# A nanobody against a winged helix-turn-helix regulator

A protein surface that mixes aromatic rings with charged and polar groups poses a double problem: a partner must cover the oily patches without stranding their polar neighbors away from water. Here that surface belonged to a winged helix-turn-helix transcriptional regulator from Bacteroidota, and the binder was a nanobody. All structures were computed, and every verdict on binding is a prediction from a modeled interface, not a measurement.

Target sequence: MRRDVFQAIADPTRRQILMSLTRERKPVNALADQFEMTRQAVSFHLKFLQECGVISEEQEGRERFCQLEADKLSDVADWIEPFRKL

Starting nanobody: EVQLVESGGGLVRAGGSLRLSCAASLRTSTFSSLDFGWFRQDPGKEREFVAAIYSIGGSTSYPDSVKGRFTISKDNARNAVYLQMNNLKPEDTAVYYCAVMIQNPRLGRSQLYWGQGTQVTVSS

Backbone model:
């Protein structure tokens, strides 16, 4: 069973990481630099996001790239939509 | 404000088992709401992710190298985190560190806080 995508976005740091991936995939080191976090701290969050299915990782040479799996956020979008008209 | 103390390391033969413990001393009442993990490190290398346990939903994560052999668990009543390591291999030899993810309100970002580490040595 896939982990709950709402848990992926519950943490503000994880939301910022996902936002950063909306335009392009990024190396893990670039995310660490962008957020002024250690590589280990970023990896901790990335593993959670990967287990939730909202990102994927690909090794290219010495670098590991992260990309958004935006279609996995549809449950959040569907849940929020009724609230937009209130 | 956070102290993590690891124990349970030692020398074990390949195929054996060890259970690591991490005692957390926190000034807050939020142990049950925090995410914890285990990392390991060879000399001269970066710390490598080994396991995480997340407070929301109680889910766990592992890299493929340890999945099925290692199990992280959390005892909220004792403020302790554990790593059960089964079917140990020589490549599991490392210093193992307990870690906790805590929000830094000044930066609006999370940071890992570390224990002192405990040595695990797996002989052939």
């Amino acid at each position: 069973m896939r982990r709950d995508v709402f848990q992926a976005i519950a943490d503000p740091t994880r939301r910022q990481i996902l936002m950063s991936l909306t335009r392009e995939r990024k190396p893990v080191n670039a995310l660490a630099d962008q957020f002024e976090m250690t590589r280990q701290a970023v990896s901790f969050h990335l593993k959670f996001l990967q287990e939730c299915g909202v990102i994927s990782e690909e090794q290219e040479g010495r670098e590991r790239f992260c990309q958004l799996e935006a279609d996995k956020l549809s449950d959040v979008a569907d849940w929020i939509e009724p609230f937009r008209k209130l | 404000e956070v102290q993590l103390v690891e124990s349970g390391g030692g020398l074990v033969r390949a195929g054996g088992s060890l259970r690591l413990s991490c005692a957390a001393s926190l000034r807050t009442s939020t142990f049950s709401s925090l995410d914890f993990g285990w990392f390991r490190q060879d000399p001269g290398k970066e710390r490598e992710f080994v396991a995480a346990i997340y407070s929301i939903g109680g889910s766990t994560s592992y890299p493929d190298s340890v999945k099925g052999r290692f199990t992280i668990s959390k005892d909220n009543a004792r403020n302790a985190v554990y790593l059960q390591m089964n079917n140990l291999k020589p490549e599991d030899t490392a210093v193992y560190y307990c870690a906790v993810m805590i929000q830094n309100p000044r930066l609006g970002r999370s940071q890992l806080y570390w224990g002192q580490g405990t040595q695990v040595t797996v002989s052939s």

Residues are numbered sequentially along each chain, not by an antibody scheme. The starting design, which served as the first lead, gathered D35, F39, A52, Y54, M101 and L112 around the target's helical F44. Its CDR2 loop also reached the target's R3, Q7, F48 and E51, while CDR3 extended to T13 and F35. All swaps were made in the nanobody.

## Step 1: Y54W/Q103F/L112G

After Y54W/Q103F/L112G, the nanobody was predicted to hold the target far more loosely than the current lead did, and no reliable pose emerged. Y54 had rested on the target's F44 and F48, L112 on Q40, A41 and F44, and Q103 had only grazed the D11–T13 stretch. A larger ring at 54 or the lost side chain at 112 could each have spoiled the fit around F44.

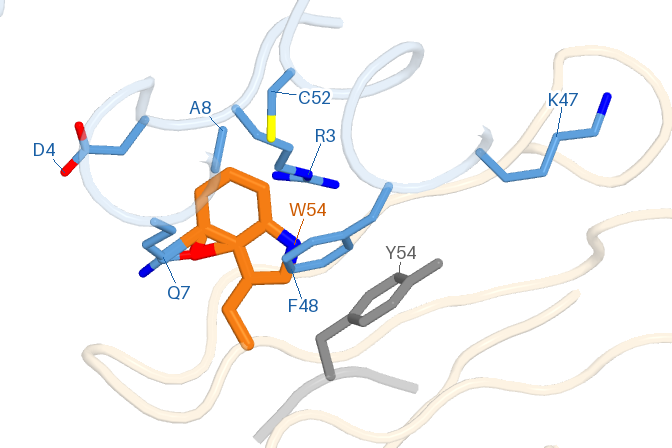
Y54W near the target's Q7, K47 and F48, with the old side chain in gray, the new one in orange and target residues in blue. Each close-up shows one of several predicted models, with close polar atoms joined by dashes; the text follows the consensus of the predictions, so the two can differ.

## Step 2: S59Q/M101W/Q103V

Relative to the current lead, S59Q/M101W/Q103V seemed to disfavor the modeled complex strongly, leaving its geometry uncertain. S59 had hydrogen-bonded to the target's R3, and M101 had nestled against A41, F44 and H45. A rigid indole may not fit where flexible methionine did, though the swaps were not separated.

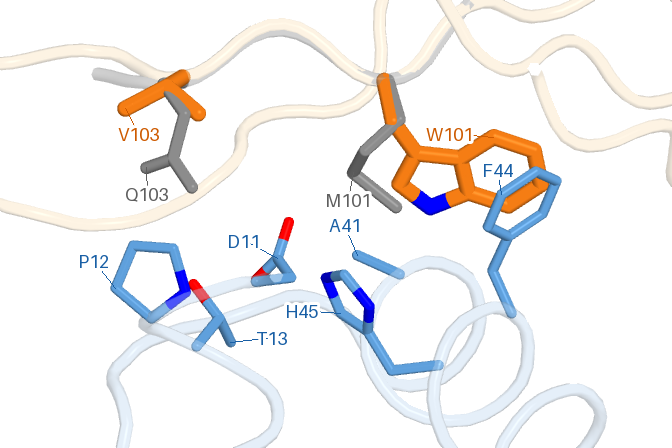
M101W and Q103V laid onto the earlier pose, beside the target's P12, A41, F44 and H45.

## Step 3: G57L/S59A/R109H

Predicted binding strength for G57L/S59A/R109H was about level with the current lead, which was retained. L57 merely brushed the target's M1, A59 gave up the bond to R3, and the nanobody's E46 lost its salt bridge to R39. H109 kept arginine's hydrogen bond to the target's F35 backbone and added packing on T13 and M37, perhaps offsetting those losses.

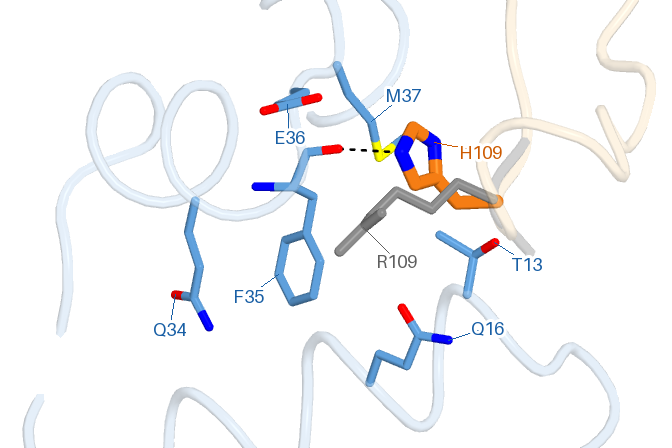
R109H beside the target's T13, F35 and M37.

## Step 4: S61I

Once S61I was introduced, the computed interaction strengthened, and this variant became the current lead. Serine had touched the target's E51, whereas isoleucine lay against both K47 and E51. Charged side chains have hydrocarbon stems, which probably offered it a nonpolar surface. Elsewhere, the nanobody's Q103 settled on P12, while E46 lost its salt bridge to R39.

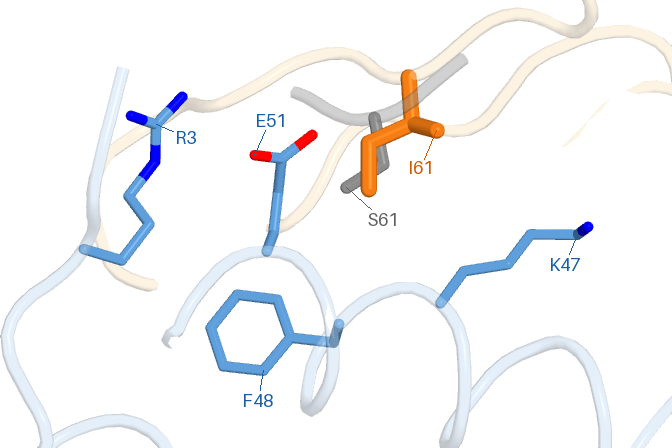
S61I beside the target's K47, F48 and E51.

## Step 5: A52W/I56M

By the model's reckoning, A52W/I56M was a much weaker binder than the current lead, with no dependable placement. A52 had sat directly against the target's F44, and I56 against Q7. Tryptophan plausibly overfilled an alanine-sized space, although the methionine may have contributed.

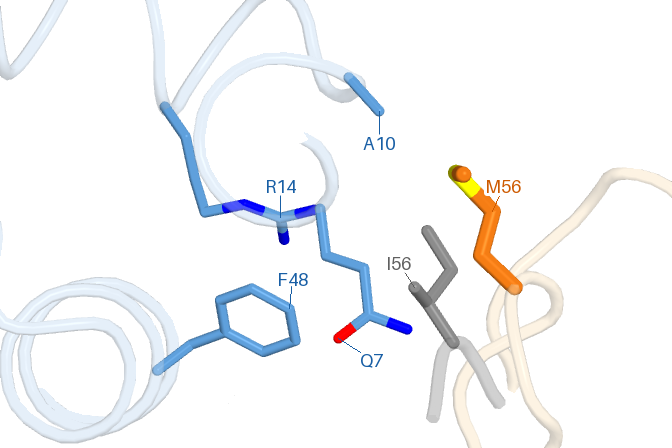
I56M near the target's Q7, R14 and F48.

## Step 6: G37K/G57F

With G37K/G57F in place, the target was predicted to be engaged far worse than by the current lead, and the pose became uncertain. G37 had skimmed the target's F44, and G57 its Q7. A long, charged lysine would be hard to accommodate beside a covered aromatic ring, making it a plausible but unproven cause.

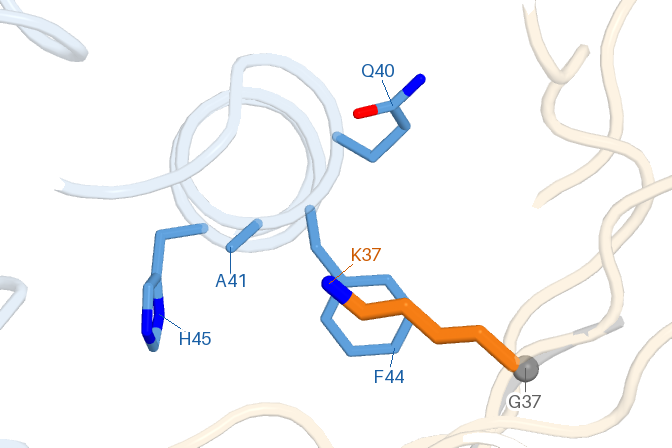
G37K laid onto the earlier pose, near the target's Q40, A41, F44 and H45.

## Step 7: S110R

After S110R, the modeled hold on the target was far looser than the current lead's, and no convincing complex formed. S110 had hydrogen-bonded to the target's T13 through both backbone and side chain. In this lead, arginine apparently could not replace that short-range arrangement.

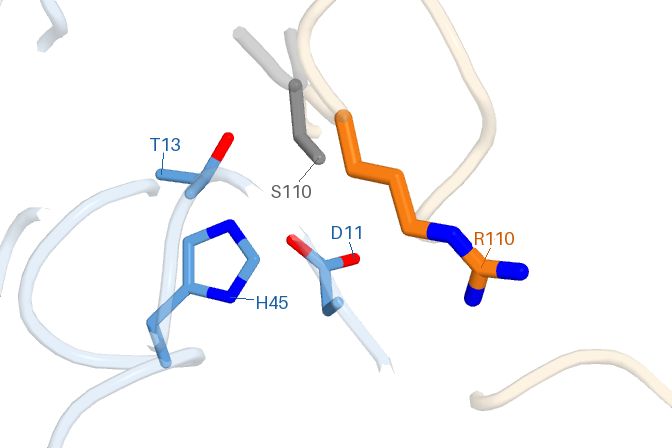
S110R beside the target's D11, T13 and H45.

## Step 8: M101L/N104R

Relative to the current lead, M101L/N104R was predicted to disfavor complex formation heavily, yielding no trustworthy pose. Leucine is hydrophobic like methionine, but its branching may have suited the target's A41, F44 and H45 poorly. N104 had made no lasting contact, yet a new charge there could also have mattered.

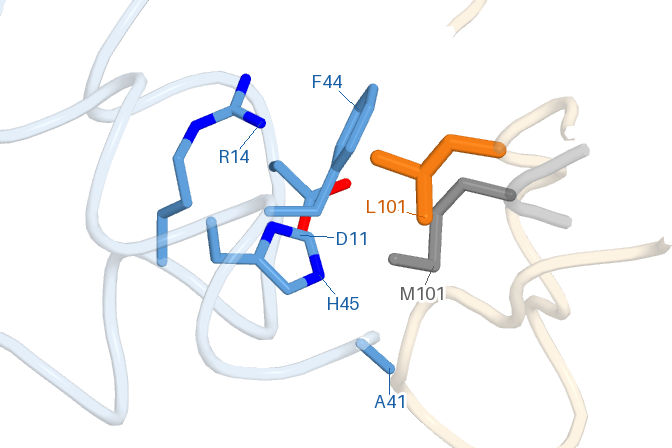
M101L near the target's A41, F44 and H45.

## Step 9: M101Y/Q103M

Computed binding strength for M101Y/Q103M fell far below the current lead's, again without a settled pose. The swaps replaced the residue lying on the target's P12 and put another ring at 101. The recurring pattern suggested that the surface formed by the target's A41, F44 and H45 suited a slender, flexible chain.

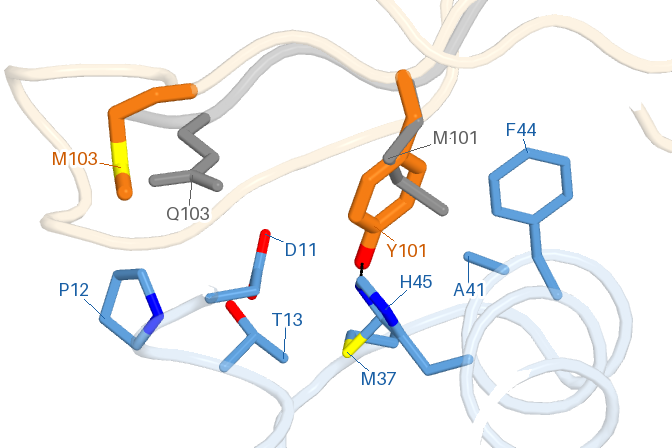
M101Y and Q103M near the target's P12, A41, F44 and H45.

## Step 10: I61F/R109E

Once I61F/R109E was introduced, the predicted interaction weakened sharply relative to the current lead. F61 still covered the target's K47 and E51. R109, however, had bonded to the F35 backbone and formed a salt bridge with E36, whereas glutamate put a negative charge beside that acid. Repulsion was the likelier explanation.

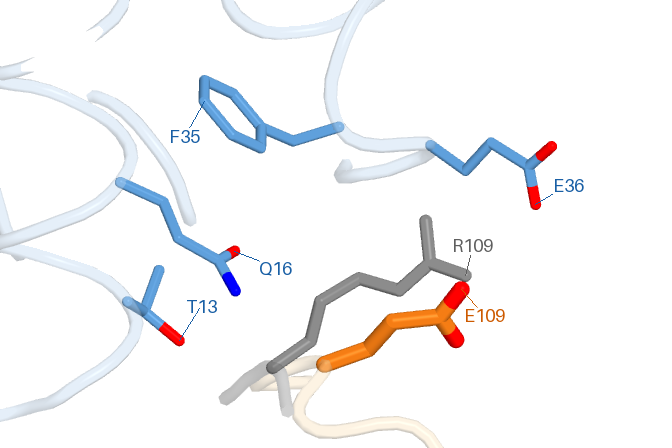
R109E beside the target's F35 and E36.

## Step 11: Y54I/I56V/G108S

By the model's reckoning, Y54I/I56V/G108S bound far more weakly than the current lead. I54 still met the target's F48 but lost both packing and a backbone hydrogen bond at F44. V56 added a backbone bond to Q7, S110 gained a bond to D11, and S108 stayed peripheral. These gains apparently could not make up for the missing ring.

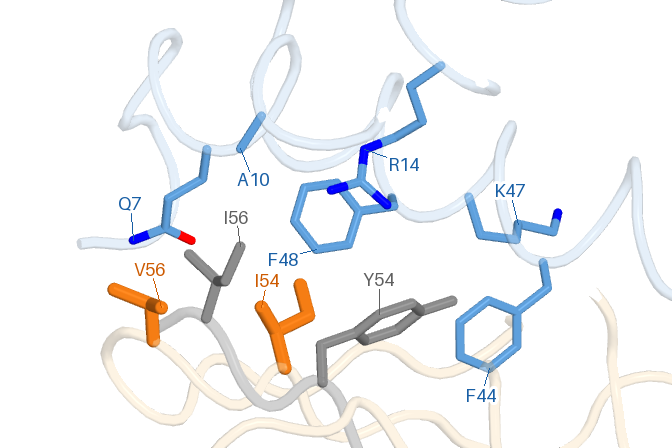
Y54I and I56V near the target's Q7, F44 and F48.

## Step 12: Y54F

With Y54F in place, the modeled target was engaged worse than by the current lead. Phenylalanine kept the packing on the target's F44 and F48 but lacked the hydroxyl that had bonded to the F44 backbone. That bond seemed to matter in this setting, even though I56 gained a backbone bond to the target's Q7.

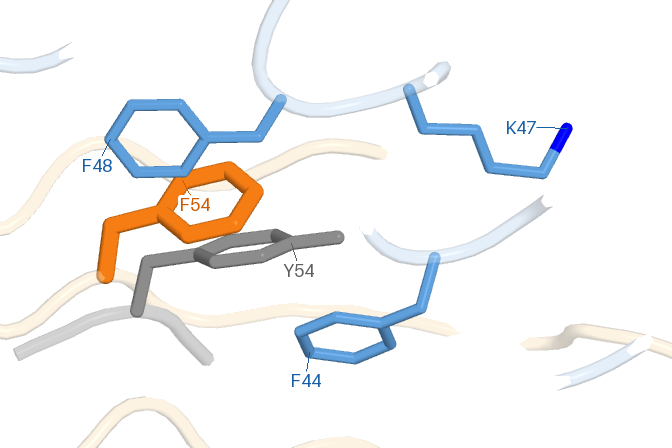
Y54F beside the target's F44, K47 and F48.

## Step 13: G57S/L112M

After G57S/L112M, the nanobody was expected to hold on more loosely than the current lead did. S57 made only glancing contacts, and M112 traded the target's Q40 for F44 while keeping A41. The nanobody's E46 regained its salt bridge, but F49 left the target's F44 and S110 lost a bond to T13. No single change clearly explained the decline.

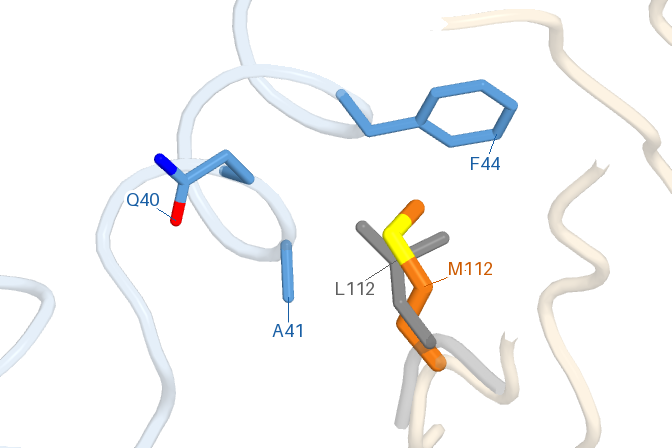
L112M beside the target's Q40, A41 and F44.

## Step 14: S59K/R109Y

Relative to the current lead, S59K/R109Y left predicted complex formation essentially unaffected, and it was not adopted. K59 abandoned the target's R3 to lie on F48 and form a salt bridge with E51. Y109 surrendered the bonds to F35 and E36, and W114 slipped off Q40. Gains and losses may have canceled.

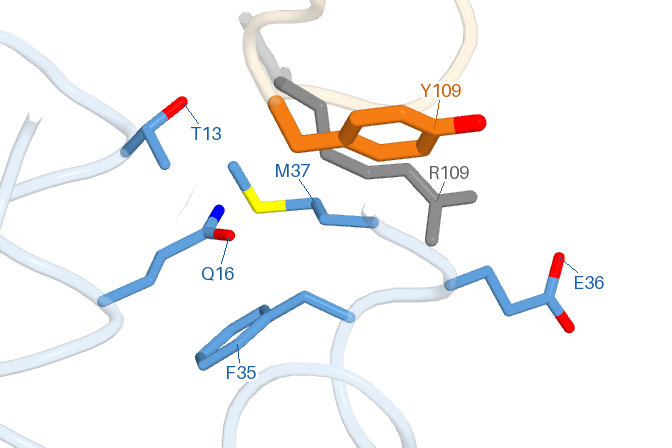
R109Y near the target's T13, F35 and E36.

## Step 15: G57L/I61S/Q111E

Predicted binding strength for G57L/I61S/Q111E was higher than for the current lead, and all three swaps were carried forward. L57 now lay against the target's Q7, F48 and C52, a surface it had not reached in step 3. The restored S61 largely withdrew from K47 and E51, which Y54 covered instead, and E111 made no persistent contact.

The nanobody's S110 exchanged a bond to T13 for one to D11, while R109 lost its salt bridge and F49 its contact with F44. Broader nonpolar coverage by CDR2 probably outweighed the losses, though no swap was isolated.

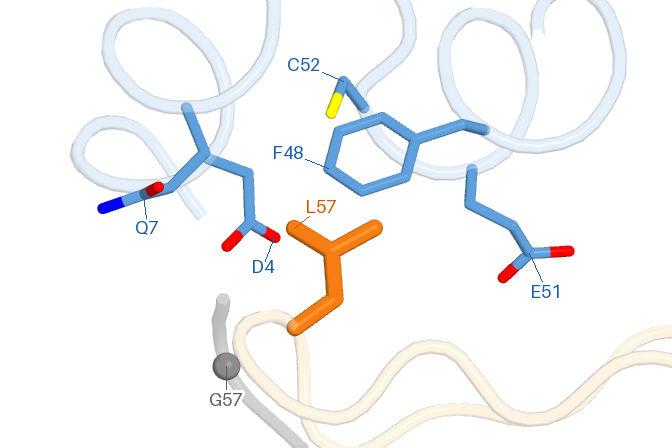
G57L beside the target's Q7, F48 and C52.

## Step 16: Y54L/S59A/S61Y

Once Y54L/S59A/S61Y was introduced, the computed interaction became much weaker than the current lead's. Y54 had spanned the target's F44, K47, F48 and E51 and made hydrogen bonds to its backbone; leucine reached only Q7 and F48. Y61 found R3, F48 and E51, but L57 lost F48 and C52, and A59 contributed little. As in step 11, an aliphatic residue at 54 seemed a poor substitute for a ring.

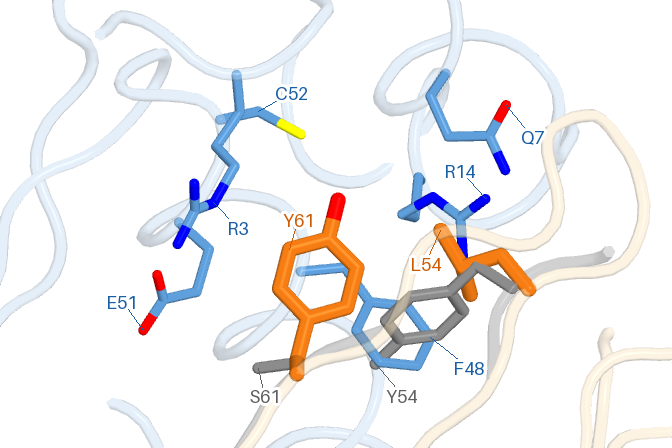
Y54L and S61Y near the target's R3, Q7, F48 and E51, with the old binder laid onto the new pose.

## Step 17: Y54F/Q103L

By the model's reckoning, Y54F/Q103L was a stronger binder than the current lead and replaced it. F54 lost tyrosine's hydrogen bonds but kept its broad packing, and F49 returned to the target's F44. L103 exchanged a hydrogen bond to D11 for contact with the nonpolar ring of P12. Since Y54F alone had been unfavorable in step 12, either L103 compensated for it or the repacked CDR2 made the hydroxyl dispensable.

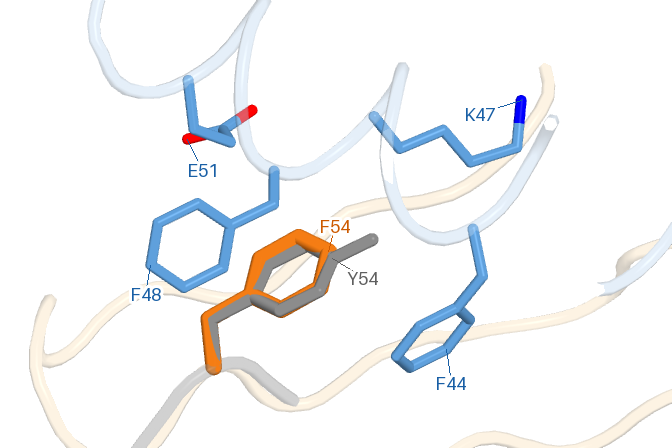
Y54F beside the target's F44, K47, F48 and E51.

## Step 18: M101I/S110R/L112I

With M101I/S110R/L112I in place, predicted engagement was far worse than with the current lead, and no credible pose remained. M101 and L112 had both pressed on the target's A41 and F44, while S110 had bonded to D11 and T13. Isoleucine branches close to the backbone and may have disrupted the packing, but the arginine's share could not be separated.

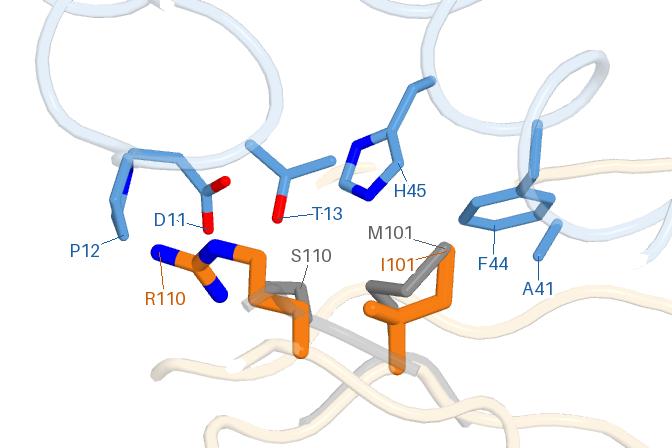
S110R and M101I laid onto the earlier pose, near the target's D11, T13, F44 and H45.

## Step 19: F36Y/S110R

After F36Y/S110R, the nanobody was predicted to hold on about as tightly as the current lead, which stayed in place. Y36, like phenylalanine, hardly met the target's F44. R110 replaced serine's hydrogen bonds with a salt bridge to D11 but came close to the positive R14. The nanobody's S61 gained contact with E51, while D35 left F48 and L103 left P12. Arginine at 110 was thus tolerable here, unlike in step 7, for reasons the contacts did not settle.

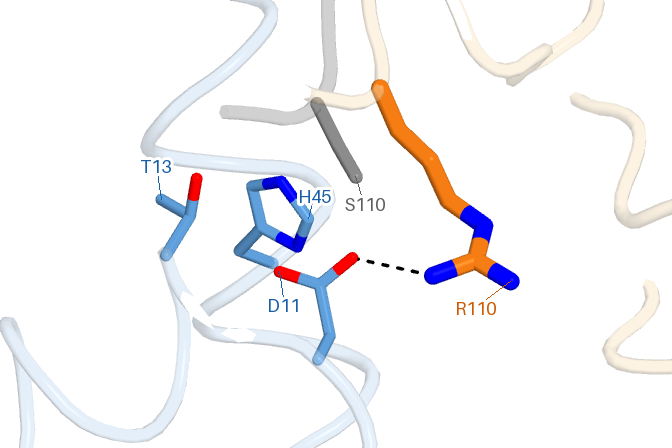
S110R beside the target's D11, T13 and H45.

## The resulting design

The best design came from step 17 and differed from the start by Y54F/G57L/Q103L/Q111E. Its predicted binding was far better than the starting nanobody's, and its interface was modeled with confidence.

Final nanobody: EVQLVESGGGLVRAGGSLRLSCAASLRTSTFSSLDFGWFRQDPGKEREFVAAIFSILGSTSYPDSVKGRFTISKDNARNAVYLQMNNLKPEDTAVYYCAVMILNPRLGRSELYWGQGTQVTVSS

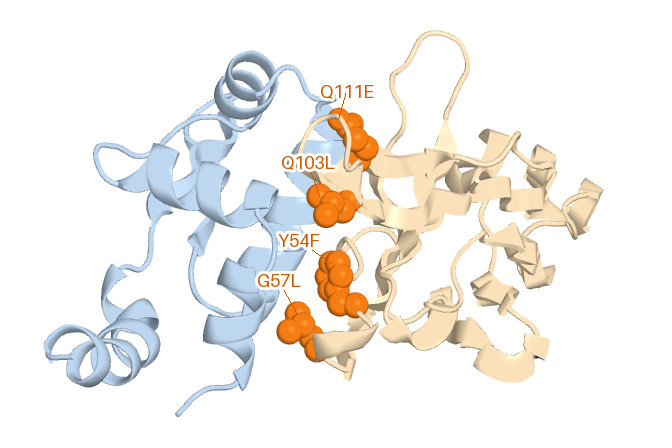
The final complex, with the target in pale blue, the nanobody in pale orange and side chains that differ from the start as orange spheres.

## What the predictions favored

The predictions favored a close, largely nonpolar enclosure of the target's F44, supplied by the nanobody's F39, F49, A52, F54, M101 and L112. Position 54 did best with a six-membered aromatic ring, whose need for a hydroxyl depended on context. Every variant that replaced M101, L112, A52 or G37 fared worse, although each carried other swaps too.

Around this core, the best model placed leucine at 57 against the target's F48 and C52, and leucine at 103 against P12. Polar groups secured the rim: the nanobody's S110 bonded to D11 and T13, S59 to E51, and E46 to R39. Position 109 accepted arginine, histidine or tyrosine in the combinations tried.

The changes to avoid appeared to be added bulk or branching around the target's F44, loss of the ring at the nanobody's position 54, and an acid facing the target's E36. Swaps at the nanobody's positions 54, 57 and 110 fared differently in different company, so each is best judged together with its neighbors.